Client: What is the target, and where does the antibody sit?

Consultant: It is a Gemella protein, the NIF system FeS cluster assembly NifU C-terminal domain-containing protein. The site is helical, mixing lysines and acidic residues with hydrophobic side chains. Every structure and binding effect here is computed rather than measured.

Client: The target sequence is: MNKEYYETVDKIKFELEKIRPKLIKDGGNIEFINFKNGILKIRFLGECAHCELSHITLKYAIEKTIVEKIPEVNKVIEVKMSVV

The starting Fv, with heavy (HC) and light (LC) chains each numbered sequentially, is: VH: EVQLLESGGGLVQPGGSLRLSCAASGFTFSSYDMSWVRQAPGKGLEWVSSISSSGGTTYYADSVKGRFTISRDNSKNTLYLQMNSLRAEDTAVYYCARESRFRFGFDYYLDVWGQGTTVTVSS VL: QAVLTQPASLSASPGASASLTCTLRSGIDVGRYDIYWYQQKPGSPPQYLLRYYSDSVKQQGSGVPSRFSGSKDASANAGILLISGLQSEDEADYYCMIEDGTKFVFGGGTKLTVL

Predicted complex (target, then binder):
């Protein structure tokens, strides 16, 4: 892993921390899974009772924010629940 | 027309209490996070407190933590600020403000403001 | 040490340009934040103008003239509000703001005089 990779992951985590409170207040949360080959993998947590967006719409809103602010990220993928 | 109207300001002695109200109209109040922002005479803007659309999550500036309580009643379209243990430095115009949810984004700004209500804390 | 620092006042002539700066505290990188700008005229509440993160990530407030624009000066660690073609009605107080998802932080404001 090189310096550019760790700097990119730091930027990703910074943006996710700014988004997290907005999800928490709607009963949800977000988890960083990994970043590899321009692809960011995330997981949505919790059940959002007051969420105005579906998971698909929410993923695209996060992707738009991340890709615009962090050009090294090409795509964001939602990962299903972890194996038990 | 989207409107916010504050009330409940007045003159109060140090150590006293006051409750501000903000009546909302022209939009679905229960869908928006709300804030209080104050401005001391001749001074700049200072964020005071925010509350989530459901009322379940609240945030406070350090200067008011433990003394002020933000709340809302979505059935009455009303935002509240309970101010206790008031100090001279709490003297300000208090604005009610709506936090915007820009379409499909995480924009977090104050798009609609009331006209303000004046709180004066003086002996 | 203030989180956001703005000059207290600025004067410029009608038709000229004004460049209003908003400097972030050392240790807070302007490159990481959206910079929001508000205008306040005497006796009135503030009004949202625009936000700027980068040339590709920015947003103009509803009804805000295009002569208002945002930028950043990374070497000064500052956000900038540019007002071109100054008009007398642009005389106002201008506030910058940042947010971290939980709280808002305003600058001290700049009084712009158009003379």
């Amino acid at each position: 892993m090189n310096k550019e990779y760790y700097e990119t992951v730091d930027k990703i985590k910074f943006e996710l921390e700014k988004i997290r409170p907005k999800l928490i207040k709607d009963g949800g949360n977000i988890e960083f899974i990994n970043f590899k080959n321009g692809i960011l993998k995330i997981r949505f947590l919790g059940e959002c009772a007051h969420c105005e967006l579906s998971h698909i719409t929410l993923k695209y809103a996060i992707e738009k924010t991340i890709v615009e602010k962090i050009p090294e990220v090409n795509k964001v993928i939602e990962v299903k629940m972890s194996v038990v | 027309e989207v409107q916010l109207l504050e009330s409940g300001g007045g003159l109060v002695q140090p150590g006293g209490s006051l409750r501000l109200s903000c009546a909302a109209s022209g939009f679905t109040f229960s869908s928006y996070d709300m804030s209080w922002v104050r401005q001391a005479p001749g001074k700049g803007l200072e964020w005071v407190s925010s509350i989530s659309s459901s009322g379940g999550t609240t945030y406070y500036a350090d200067s008011v933590k433990g003394r002020f309580t933000i709340s809302r009643d979505n059935s009455k379209n009303t935002l509240y600020l309970q101010m206790n243990s008031l100090r001279a430095e709490d003297t300000a115009v208090y604005y009610c403000a709506r936090e915007s949810r820009f379409r499909f984004g995480f924009d977090y700004y104050l798009d609609v403001w009331g006209q303000g209500t004046t709180v004066t804390v003086s002996s | 040490q203030a989180v956001l620092t703005q000059p207290a006042s600025l004067s410029a002539s009608p038709g000229a340009s004004a460049s209003l700066t908003c400097t972030l505290r050392s240790g807070i990188d302007v490159g990481r934040y959206d910079i929001y700008w508000y205008q306040q005229k005497p006796g009135s509440p503030p009004q949202y103008l625009l936000r700027y993160y980068s040339d590709s990530v920015k947003q103009q407030g509803s009804g805000v003239p295009s002569r208002f624009s945002g930028s950043k000066d990374a070497s000064a660690n500052a956000g900038i509000l540019l007002i071109s073609g100054l008009q007398s009605e642009d005389e106002a107080d201008y506030y910058c703001m940042i947010e971290d998802g939980t709280k808002f932080v305003f600058g001290g404001g700049t009084k712009l005089t158009v003379l």

Take asparagine in place of HC Ser52, which rests against target Lys25, and phenylalanine in place of HC Tyr59, which grazes target Pro21.

Consultant: Predicted binding is about the same. Phe59 now lies against Lys25 while Asn52 hardly reaches it, so one contact may simply substitute for another.

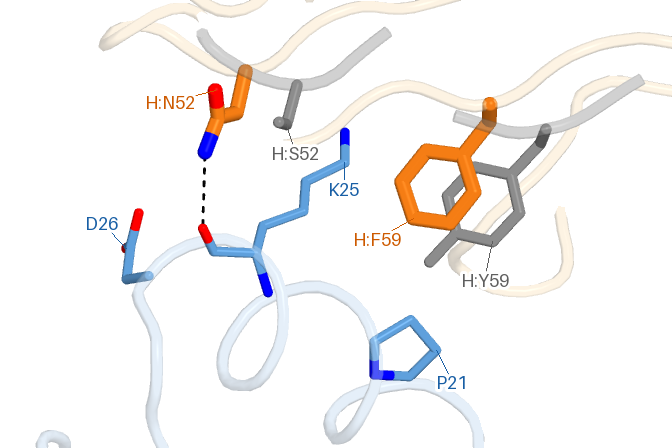
Phenylalanine in place of HC Tyr59 and asparagine in place of HC Ser52, old side chains gray and new orange, with target Pro21, Lys25 and Asp26 blue. These views use one predicted model apiece and draw its polar contacts as dashes; the discussion ignores those that don't recur across predictions.

Client: What about glycine in place of that Ser52, with leucine in place of HC Arg101, which has no lasting target contact?

Consultant: They leave the design level by the score. Gly52 only brushes target Lys25 and Leu101 finds no partner, suggesting neither original side chain contributes much.

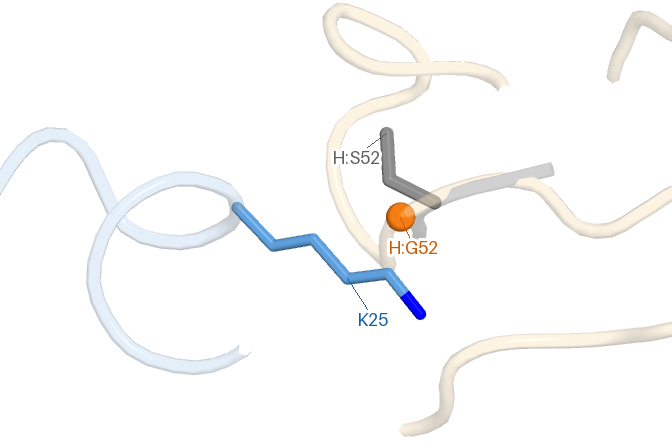
Glycine in place of HC Ser52, with target Lys25.

Client: LC Arg32 forms a salt bridge with target Asp10, lies against Phe14 and has a backbone hydrogen bond to Lys18. LC Tyr53 leans on target Lys69. Suppose glutamate goes in place of Arg32 and aspartate in place of Tyr53?

Consultant: That mutant is expected to be a far weaker binder, and has no reliable bound structure. Glutamate may repel Asp10, and aspartate lacks a ring to lay against Lys69, but the effects cannot be separated.

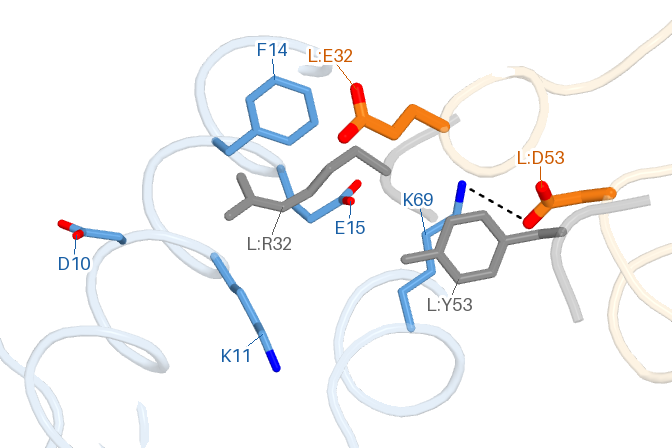
Glutamate in place of LC Arg32 and aspartate in place of LC Tyr53, with target Asp10, Phe14 and Lys69.

Client: In CDR-H3, consider aspartate in place of HC Gly105, which has no steady partner, and glutamate in place of HC Tyr108, which touches target Lys22.

Consultant: Predicted binding is stronger, making this the running best. Glu108 forms salt bridges with target Lys22 and Lys25, and LC Glu99 gains one with Lys22. Asp105 merely skims target Thr65, so pairing acids with lysines is the likelier explanation, though neither replacement is isolated.

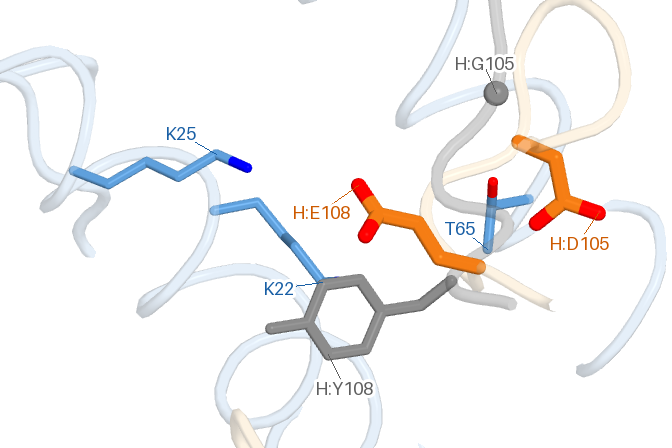
Glutamate in place of HC Tyr108 and aspartate in place of HC Gly105, with target Lys22, Lys25 and Thr65.

Client: And tryptophan in place of HC Thr57 with leucine in place of HC Phe106? Thr57 touches target Lys25; Phe106 nestles among target Ile19, Lys22, Leu58, Ala61 and Ile62.

Consultant: The mutant is far inferior by the score and cannot be placed confidently on the target. Leucine is hydrophobic but may fill that patch less completely than a broad ring. The tryptophan could also contribute.

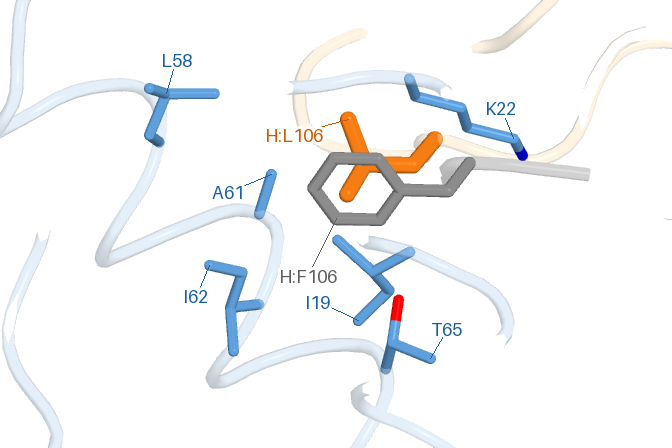
Leucine in place of HC Phe106, with target Ile19, Leu58, Ala61 and Ile62.

Client: What if the same tryptophan accompanies tyrosine in place of HC Phe104, which lies against target Tyr60, Ala61 and Lys64?

Consultant: Predicted binding is weaker than for the running best. Trp57 touches target Ile24 and Lys25, while Tyr104 keeps only Ala61, perhaps because its hydroxyl fits poorly. Since Trp57 permits a bound structure here, suspicion for the previous, larger loss falls on Leu106.

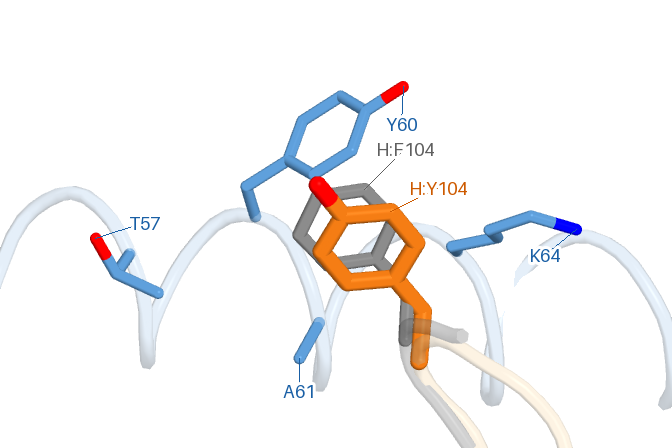
Tyrosine in place of HC Phe104, with target Tyr60, Ala61 and Lys64.

Client: How about tryptophan in place of HC Asp107, which pairs with target Lys69, and leucine in place of LC Arg32, the partner of target Asp10?

Consultant: This is expected to be a much weaker binder, with no dependable pose. Removing two salt bridges while adding bulk to CDR-H3 is a plausible cause.

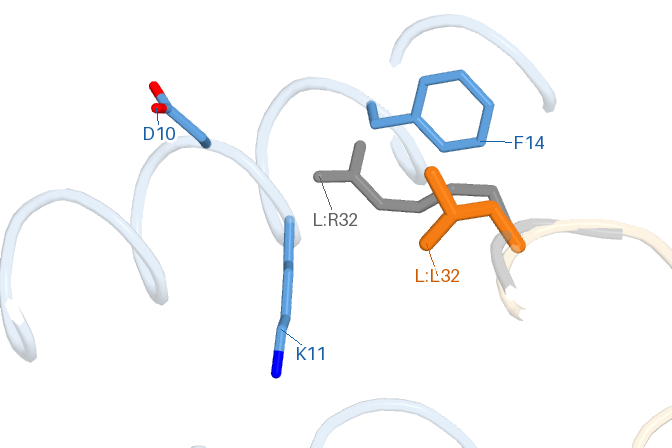
Leucine in place of LC Arg32, with target Asp10, Lys11 and Phe14.

Client: Then tyrosine in place of that Arg32, with serine in place of LC Val57, which sits against target Glu68 and Lys69?

Consultant: Predicted binding hardly changes, so neither is kept. Tyr32 lies along target Asp10, Lys11 and Phe14, retaining the Lys18 backbone bond. LC Ser57 and Ser56 hydrogen-bond to Glu68, and LC Asp34 pairs with Lys18. However, HC Phe104 loses packing and HC Glu108 loses its bridge to target Lys25. Gains and losses may cancel.

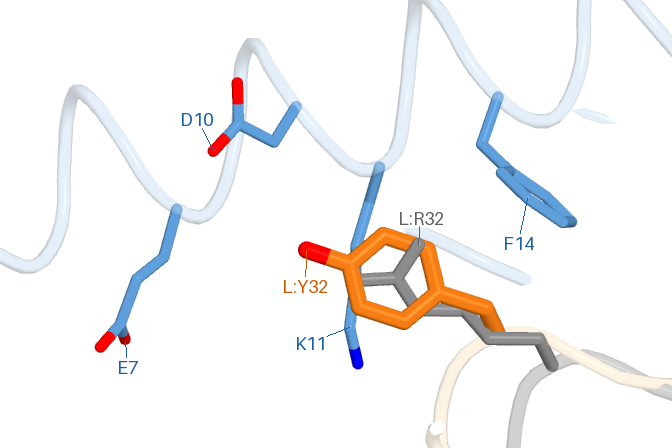
Tyrosine in place of LC Arg32, with target Asp10, Lys11 and Phe14.

Client: HC Asp33 pairs with target Lys25, and HC Glu108 with both Lys22 and Lys25. What happens with serine in place of Asp33 and tyrosine in place of Glu108?

Consultant: Predicted binding is far weaker, and the pose is uncertain. The starting design accommodates Tyr108 while Asp33 is present, so the likely problem is removing both acids facing Lys25.

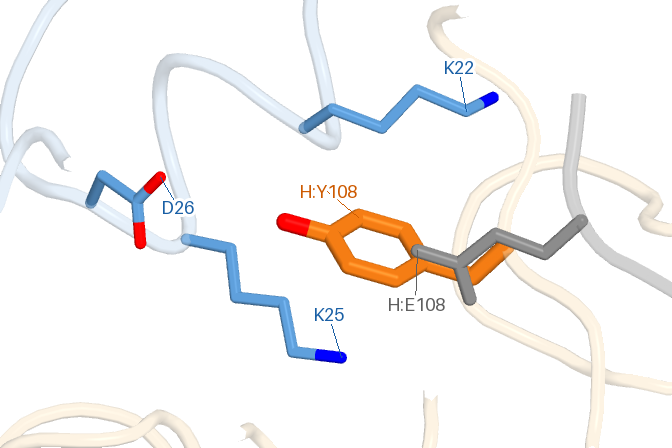
Tyrosine in place of HC Glu108, with target Lys22, Lys25 and Asp26.

Client: Consider phenylalanine in place of LC Tyr53 and asparagine in place of LC Val57. Both originals touch target Lys69, and the valine also meets Glu68.

Consultant: That mutant is inferior by the score. Phe53 still leans on Lys69, but Asn57 scarcely reaches either residue. Lost packing may be responsible, although the missing tyrosine hydroxyl could matter too.

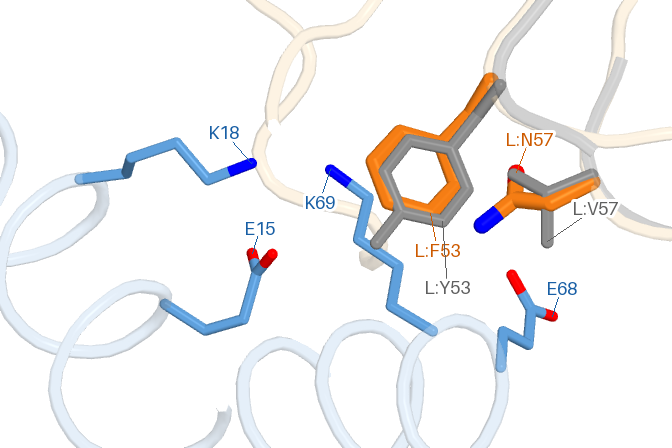
Phenylalanine in place of LC Tyr53 and asparagine in place of LC Val57, with target Glu15, Glu68 and Lys69.

Client: And glycine in place of HC Asp33, target Lys25's partner, with histidine in place of HC Phe104, against target Tyr60, Ala61 and Lys64?

Consultant: It is expected to be a weaker binder. Gly33 has no steady contact, and His104 rests only on Lys64, adding a backbone hydrogen bond to target Thr65. That bond apparently cannot repay the lost salt bridge and hydrophobic contact.

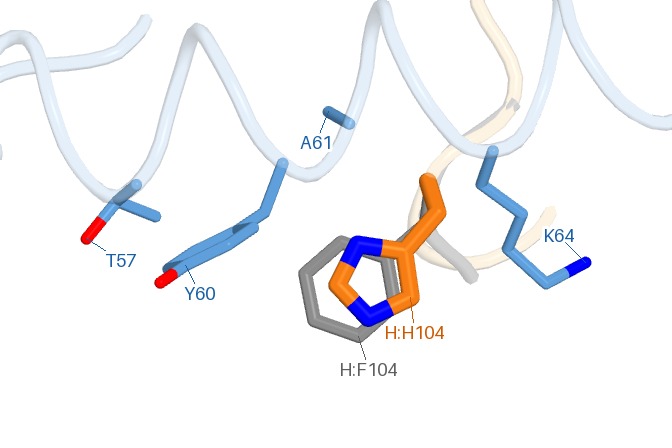
Histidine in place of HC Phe104, with target Tyr60, Ala61 and Lys64.

Client: At the acids pairing with target Lys22 and Lys25, what about tryptophan in place of HC Asp33 and glutamine in place of HC Glu108?

Consultant: By the score, it is far inferior. The pose shifts, both new residues only graze Lys22, and HC Phe106 stops packing against it. New hydrogen bonds join HC Thr57 to target Asp26 and HC Tyr59 to target Pro21's backbone. Glutamine resembles glutamate without the charge, again suggesting charge matters, though tryptophan's bulk may interfere.

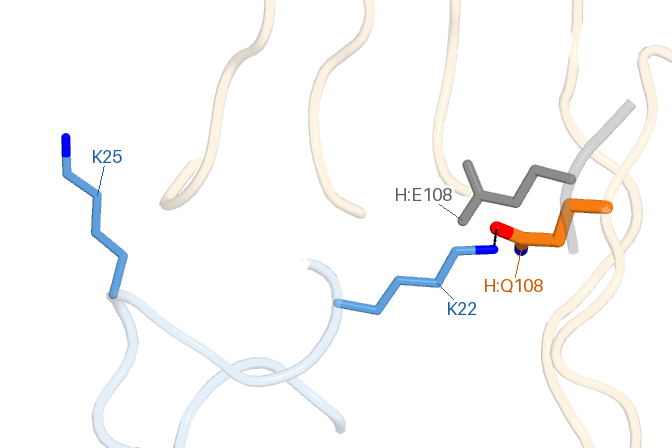
Glutamine in place of HC Glu108, with target Lys22 and Lys25.

Client: Suppose serine goes in place of HC Asp105, which skims target Thr65, and in place of LC Val57, against target Glu68 and Lys69?

Consultant: This mutant is superior by the score and becomes the running best. Ser57 touches and hydrogen-bonds to Glu68, LC Ser56 bonds to that residue's backbone, and HC Glu108 settles against target Lys22. Ser105 only brushes target Ala61, while HC Phe104 loses target Lys64 and HC Asp107 its Lys69 bridge. A small hydroxyl plausibly suits Glu68, but Ser57 brings no net gain alongside LC Tyr32, so the credit remains uncertain.

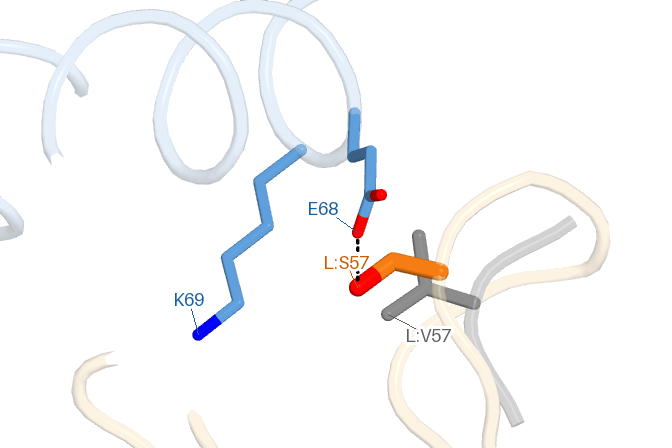
Serine in place of LC Val57, with target Glu68 and Lys69.

Client: What of tyrosine in place of HC Glu99, which lacks a steady contact, and asparagine in place of LC Ser56, bonded to target Glu68's backbone?

Consultant: Predicted binding is stronger, and both join the running best. Tyr99 makes no lasting contact either, and Asn56 loses the hydrogen bond, only grazing Glu68. The contacts do not explain this gain.

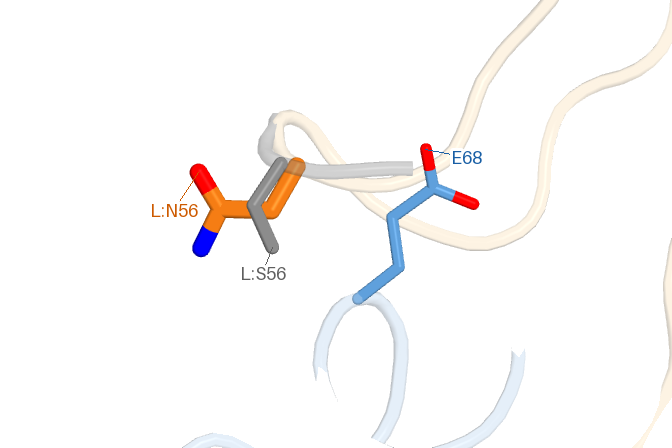
Asparagine in place of LC Ser56, with target Glu68.

Client: And serine back in place of that Asn56, with aspartate in place of HC Glu108, which now lies against target Lys22 and pairs with Lys25?

Consultant: It is expected to bind about equally well, so the running best stands. Ser56 regains its bond to target Glu68, and the shorter Asp108 pairs with Lys22 instead. Either acid seems workable.

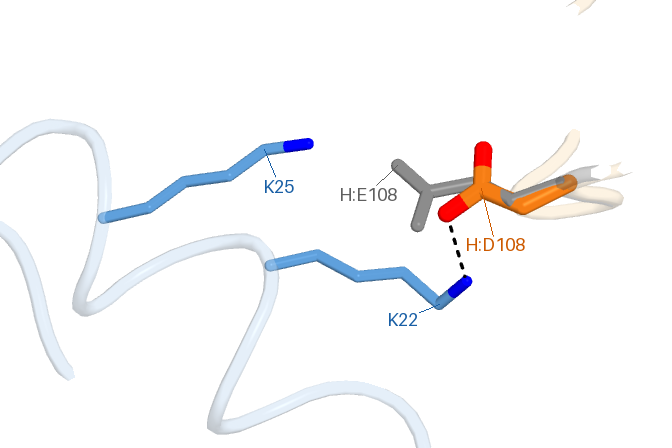
Aspartate in place of HC Glu108, with target Lys22 and Lys25.

Client: Which design is best overall?

Consultant: The one carrying HC Tyr99, Ser105 and Glu108 with LC Asn56 and Ser57. Its interface is confidently modelled, and predicted binding is far stronger than at the start.

Its sequence is: VH: EVQLLESGGGLVQPGGSLRLSCAASGFTFSSYDMSWVRQAPGKGLEWVSSISSSGGTTYYADSVKGRFTISRDNSKNTLYLQMNSLRAEDTAVYYCARYSRFRFSFDEYLDVWGQGTTVTVSS VL: QAVLTQPASLSASPGASASLTCTLRSGIDVGRYDIYWYQQKPGSPPQYLLRYYSDNSKQQGSGVPSRFSGSKDASANAGILLISGLQSEDEADYYCMIEDGTKFVFGGGTKLTVL

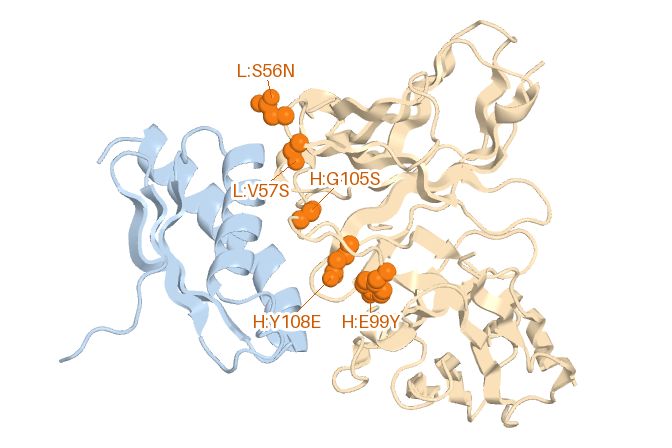
The final complex, target pale blue and binder pale orange, with side chains differing from the start as orange spheres.

Client: So what does this target want from a binder?

Consultant: The predictions favor acids at HC 33, HC 108 and LC 99, facing target Lys22 and Lys25. They favor phenylalanine at HC 106, on the patch of target Ile19, Leu58, Ala61 and Ile62, and more tentatively at HC 104. Around these, LC Arg32 and Tyr33 cover target Phe14, LC Asp34 pairs with target Lys69, LC Tyr53 touches that lysine and hydrogen-bonds to target Glu15, and LC Ser57 offers target Glu68 a hydroxyl.

They argue against removing both HC acids, shrinking HC Phe106, or putting glutamate or leucine at LC 32, where tyrosine seems tolerable. All replacements come in pairs, so each single-position preference is an inference.